Side-chain replacements in a nanobody against a dodecin domain protein

The target is a dodecin domain-containing protein from Streptosporangiaceae.

Target sequence: MSVRKFPLTLRVAVTGATPDEIREAAVAQALAFFGSSTELDIISAEAEPEGEHHSRYRAVVVFRKVA

Starting nanobody, numbered sequentially along the chain: QVQLVETGGGLVQAGGSLRLSCAASGRSLSDYYIAWFRQAPGTEREFVALIFRSGNTVYADSVKGRFVISRDNDKNMAYLQMNSLKSEDTAIYYCGALRGLPVRGVTRPSAYDYWGQGTQVTVSS

In silico complex, binder last:
Amino acid sequence: MSVRKFPLTLRVAVTGATPDEIREAAVAQALAFFGSSTELDIISAEAEPEGEHHSRYRAVVVFRKVA
Amino acid sequence: QVQLVETGGGLVQAGGSLRLSCAASGRSLSDYYIAWFRQAPGTEREFVALIFRSGNTVYADSVKGRFVISRDNDKNMAYLQMNSLKSEDTAIYYCGALRGLPVRGVTRPSAYDYWGQGTQVTVSS
């Protein structure tokens, strides 16, 4: 079956000093958007240094709603 | 291993407030995700609120705007401030702790390794 479906994805932009902090911030935003009972997969995550000292990062994390 | 004890439950009228506390011992809570769940008779344990190690929070839709989860790592405590209480908030409230970094299921009871004994909250109309 080939059916064109409306994508259930969310792109979130977050900042953080560590990968764990970034993941936590992104998950919190995604659950706030979809609802706390939602299951999510991370499709992609890209990060780049923020500012001159590379002590923090700006990241874009893309989620897909699994169910 | 961390041990958790909830306190602060009681009887309160609808529209009232209560503050629940979760005291930890054995290990520092700073390494843990902390969540509150609740369970009414004949139901499954239901997610209420989560605070990440970073301080980010997640709330169940039914409590957003009324409940506030917080933590004080210096005191090894977590809290649930419950405002504008409704009769449907009546339940045993549990705090749970999780040390991992789950990709899925962070709002499910099965993700949590440590639990307190619970504290009863009863909201009368």

All structures and outcomes here are predictions, and none rests on a binding measurement.

The starting nanobody is the initial working design. Its CDR2 residue V58 rests against A28 and L31 on a target helix. What does V58->W do?

Prediction: Computed binding drops sharply, and the mutant has no reliable docked position. The bulky indole probably cannot fit where valine sat. V58 stays.

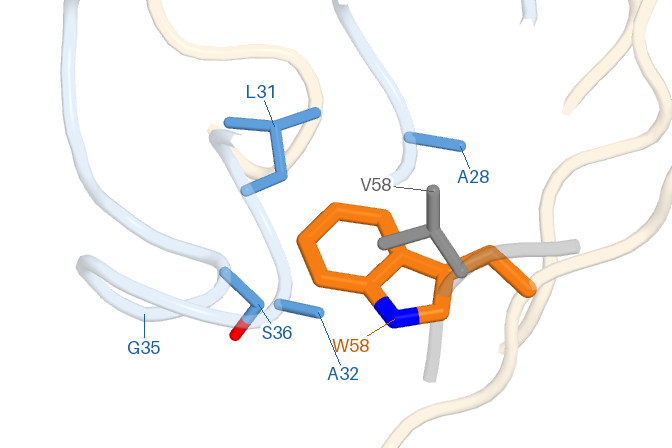
V58->W near target A28, L31 and S36, with the old side chain gray, the new one orange and target residues blue. Here and below, any dashes link polar atoms that lie close in one sampled model; the text counts only contacts that most of the models share.

In CDR2, F52 lies against the target's helical E24, V27 and A28, while V106 in CDR3 grazes target L31. How does F52->I + V106->I fare?

Prediction: This mutant is expected to be a much weaker binder, with no dependable pose. Isoleucine may cover the helix less well than a flat ring, though either replacement could be responsible. Neither is kept.

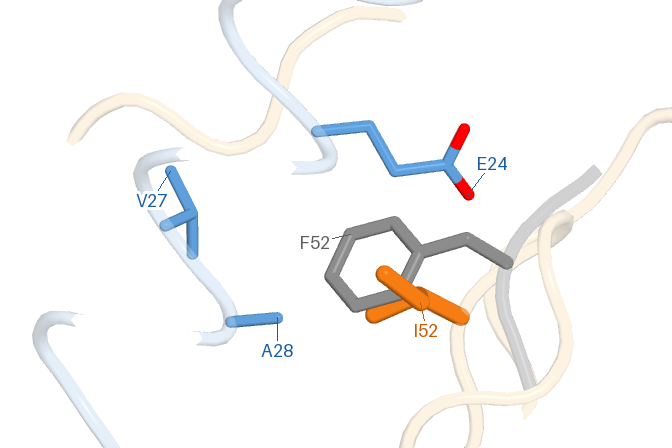
F52->I beside target E24, V27 and A28.

CDR3's T107 touches S36 in a target loop and hydrogen-bonds to its backbone. What follows from T107->H?

Prediction: Computed binding hardly moves, so T107 stays. Histidine rests on target S37 instead and binder V58 reaches S36, while the binder's R104 and R108 lose some packing. The threonine hydrogen bond appears replaceable.

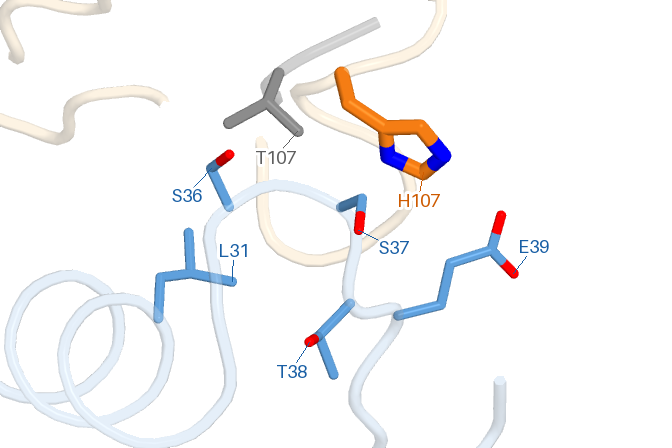
T107->H near target S36, S37 and E39.

F52 covers the target helix, and CDR3's G105 just brushes E39 in a target loop. What about F52->W + G105->A?

Prediction: Computed binding falls steeply, no convincing complex forms, and both are dropped. Tryptophan may crowd the helix, or alanine may restrict the binder loop.

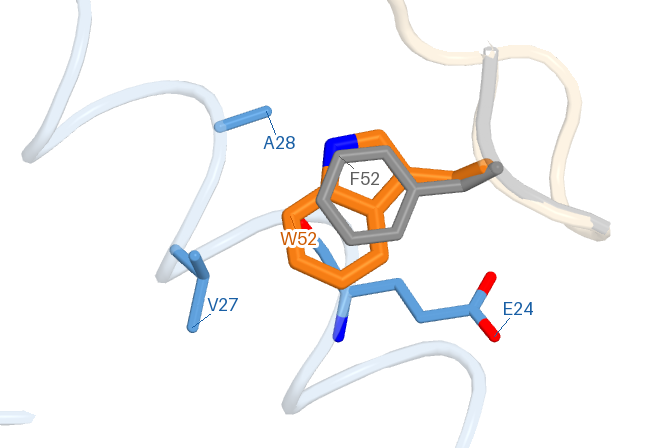
F52->W, overlaid on the working design's pose, with target E24, V27 and A28.

In CDR2, R53 forms salt bridges with the target's D20 and E24, and N56 contacts target A25. What is the effect of R53->W + N56->S?

Prediction: Expected binding is about the same, and the pair is not adopted. Both new side chains only skim the helix, while binder S54 gains contact with target E21. The salt bridges seem dispensable, unless other changes offset their loss.

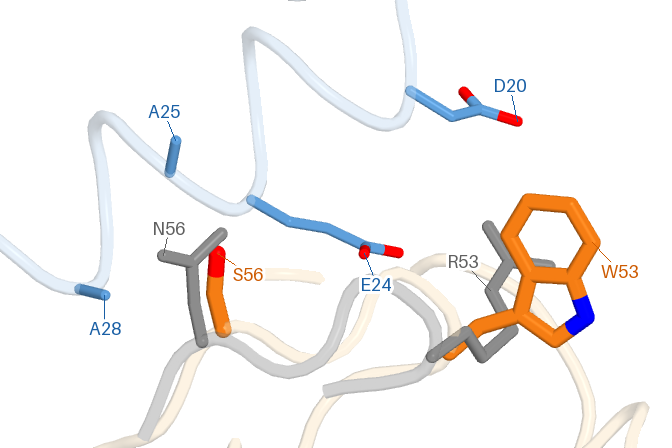
R53->W + N56->S with target D20, E24, A25 and A28.

Starting again from R53 on target D20 and E24, and N56 on A25, how does R53->K + N56->Y compare?

Prediction: Computed binding goes up, and both enter the working design. Lysine hardly reaches the two acids, but tyrosine lies across target E24 and A25. The ring's broader coverage plausibly helps, although its contribution is not isolated.

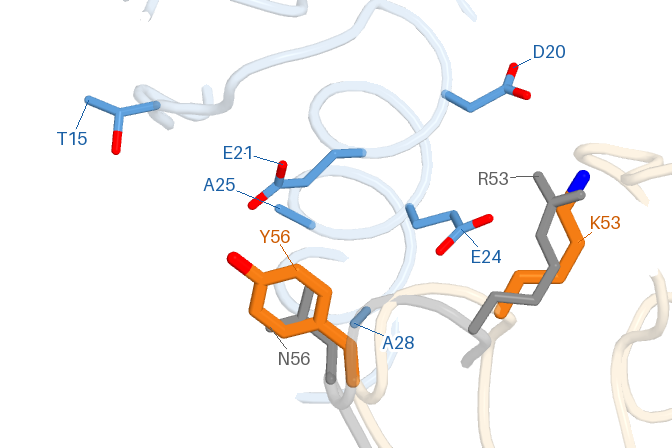
R53->K + N56->Y with target D20, E21, E24 and A25.

CDR2's S54 hydrogen-bonds to target E24 through both backbone and side chain, and V58 meets target A28 and L31. What does S54->N + V58->H bring?

Prediction: A far weaker binder is expected, with no trustworthy placement, so the working design stands. Position 58 has now twice received a ring with this result, suggesting limited room, though N54 may contribute.

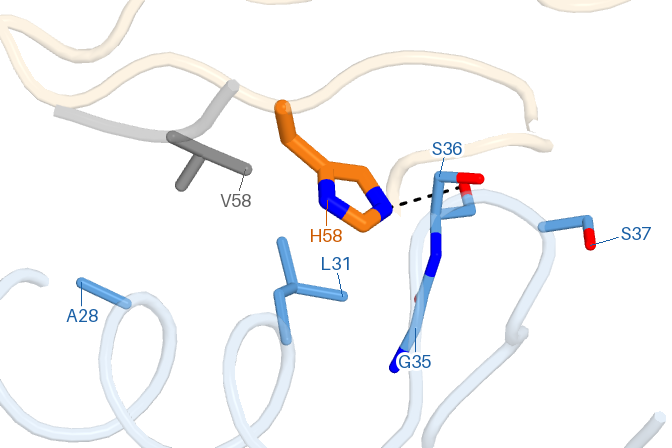
V58->H near target A28, L31 and S36.

Y33 in CDR1 touches and hydrogen-bonds to target E24, the same residue S54 holds. What happens with Y33->H + S54->A?

Prediction: The mutant is expected to be a stronger binder and becomes the working design. H33 still leans on E24, A54 keeps the backbone hydrogen bond, and binder Y56 extends to target E21. Two side-chain hydrogen bonds disappear, so the smaller residues perhaps let CDR2 settle more snugly.

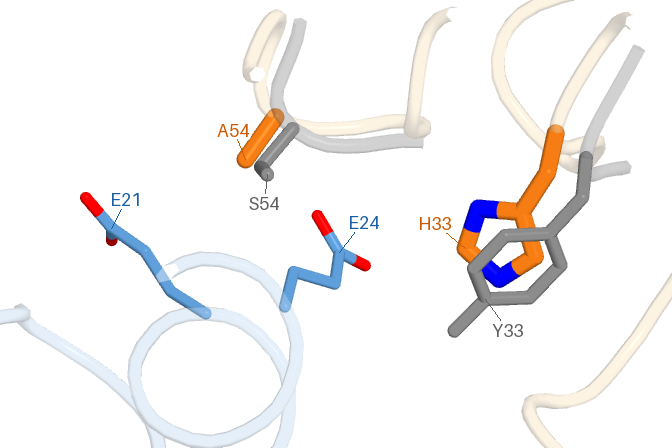
Y33->H + S54->A with target E21 and E24.

In the working design, CDR3's G105 makes a backbone hydrogen bond to target E39. How does G105->Y fare?

Prediction: Computed binding goes up, and Y105 is carried forward. The ring packs against E39 in place of that bond, and binder V103 gains contact with target V27. Tyrosine probably adds buried surface and may steady the loop.

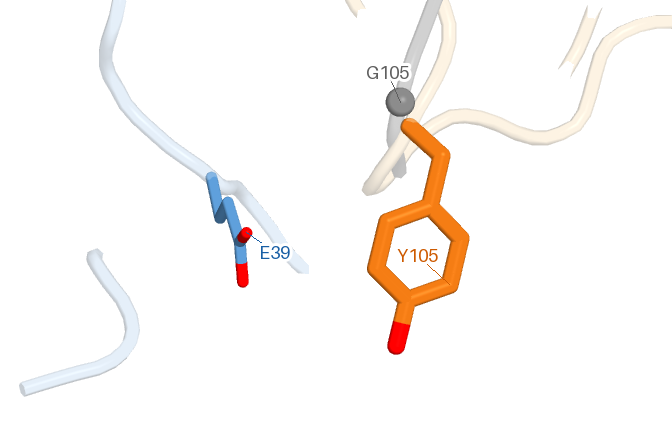
G105->Y beside target E39.

F52 sits on the target helix. CDR3's R104 touches target E39 and V66, pairs backbones with strand residue L40, and forms a salt bridge with D41. What does F52->Y + R104->P do?

Prediction: Computed binding plunges, the pose becomes uncertain, and both are discarded. Proline lacks a positive charge and a backbone NH, which could disrupt the strand contacts, but the pair leaves the cause unresolved.

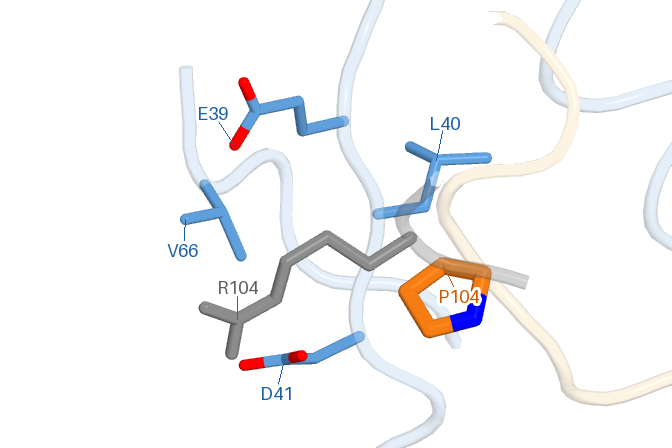
R104->P with target E39, L40, D41 and V66.

The binder's H33 rests on target E24, and K53 only grazes D20 and E24. What comes of H33->N + K53->R?

Prediction: Computed binding goes down, so H33 and K53 remain. Arginine restores both salt bridges, but asparagine scarcely meets E24, and binder V103 loses target V27, L40 and I42. That hydrophobic packing may be worth more than exposed charge pairs.

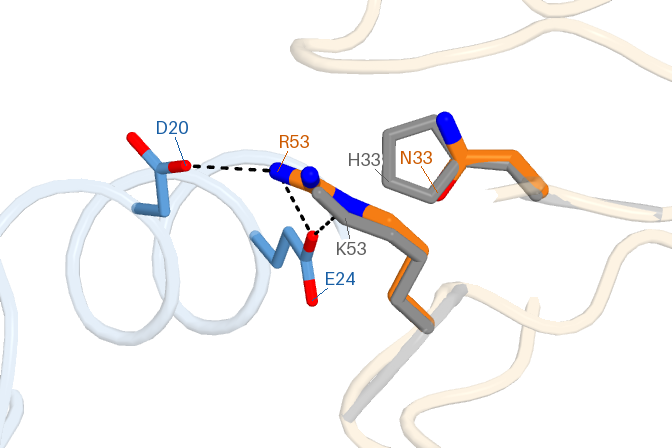
H33->N + K53->R with target D20 and E24.

CDR3's R108 lies against target E39 and forms a salt bridge with it. What is the effect of R108->Q?

Prediction: There is little change in computed binding, and R108 is retained. Glutamine hydrogen-bonds to E39, so a neutral polar partner apparently suffices.

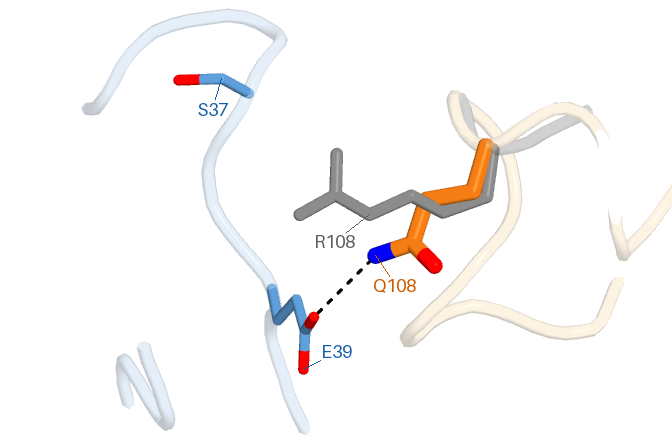
R108->Q with target S37 and E39.

Binder H33 contacts target E24, while T107 holds the target loop at S36. How does H33->D + T107->W compare?

Prediction: Expected binding is much weaker, with no credible docking, and neither is kept. Aspartate may repel E24, and tryptophan may be too large for a spot that tolerated histidine.

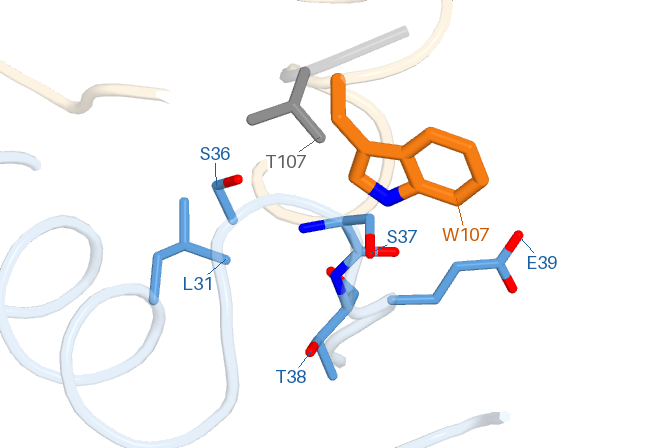
T107->W near target L31, S36, S37 and E39.

The binder's F52 still covers target E24, V27 and A28. What does F52->Y do alone?

Prediction: Computed binding drops drastically and no firm pose emerges, so F52 stays. The added hydroxyl probably clashes or is buried without a partner. This replacement could by itself explain the earlier result with R104->P.

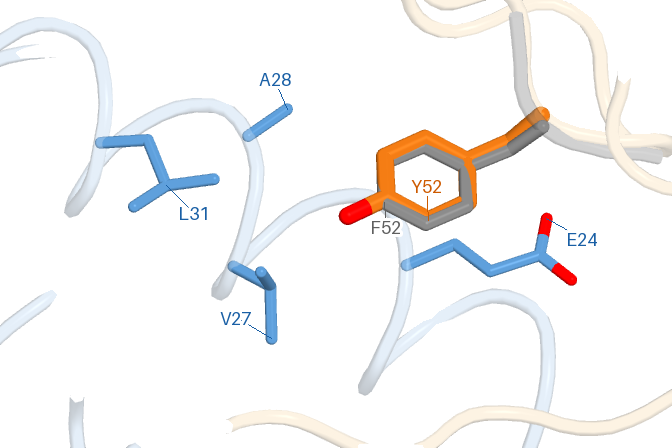
F52->Y with target E24, V27, A28 and L31.

In CDR3, V103 nestles among target V27, L40 and I42, while R104 engages E39, L40, D41 and V66. What follows from V103->W + R104->K?

Prediction: The mutant is expected to bind far more weakly and is set aside. Tryptophan meets target R23 instead of the hydrophobic patch, probably because it cannot fit there. Lysine keeps the D41 salt bridge and touches L40 but loses the backbone pairing, so either replacement may be costly.

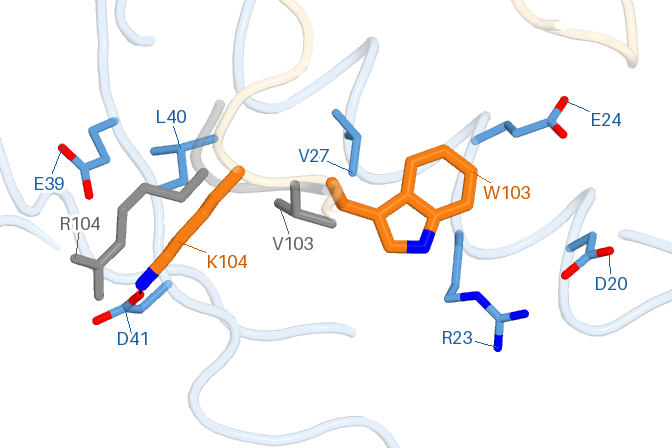
V103->W + R104->K with target R23, V27, L40 and D41.

CDR2's Y56 spreads over the target's E21, E24 and A25. What happens with Y56->F?

Prediction: Computed binding holds roughly level, and Y56 is retained. Phenylalanine touches the same residues, suggesting that the ring matters more than the hydroxyl. Nearby, binder K53 gains a salt bridge with target D20.

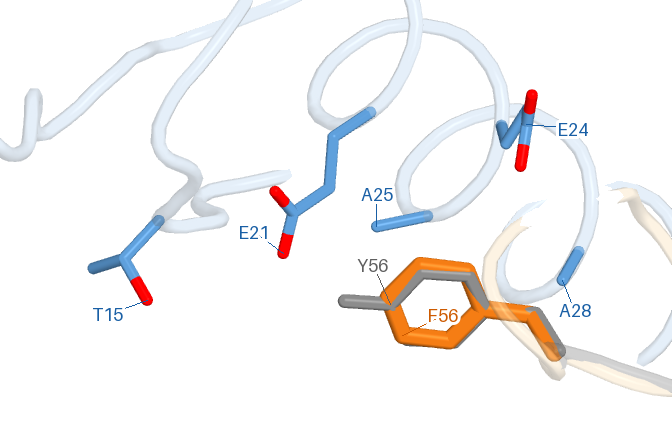
Y56->F with target E21, E24 and A25.

The best design overall carries Y33->H + R53->K + S54->A + N56->Y + G105->Y. Its interface is confidently modelled, and it is expected to be a much stronger binder than the starting nanobody.

Final sequence: QVQLVETGGGLVQAGGSLRLSCAASGRSLSDYHIAWFRQAPGTEREFVALIFKAGYTVYADSVKGRFVISRDNDKNMAYLQMNSLKSEDTAIYYCGALRGLPVRYVTRPSAYDYWGQGTQVTVSS

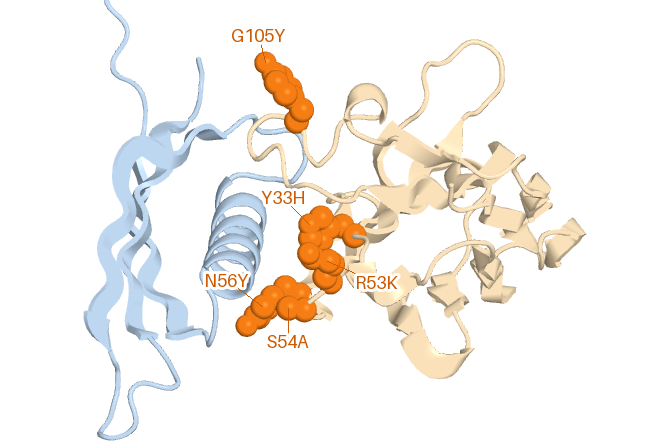
The final complex, with the target pale blue, the binder pale orange and side chains that differ from the start as orange spheres.

Against this target, the predictions favor closely fitted packing along the helix and neighboring strand. On the binder, that means phenylalanine at 52 over target V27 and A28, compact valines at 58 and 103, and an aromatic ring at 56 over target E21, E24 and A25. Binder H33 and A54 suit E24 as a pair. In CDR3, tyrosine at 105 is favored against target E39, and R104 is worth preserving for its links to L40 and D41. Binder positions 53, 107 and 108 allow some variation, and salt bridges from 53 and 108 appear optional despite the acidic surface.

The predictions argue most clearly against tyrosine at binder position 52 and tryptophan at 58. With less certainty, because they were tried only in pairs, they also disfavor other replacements at 52 and 58, tryptophan at 103 or 107, and a negative charge at 33.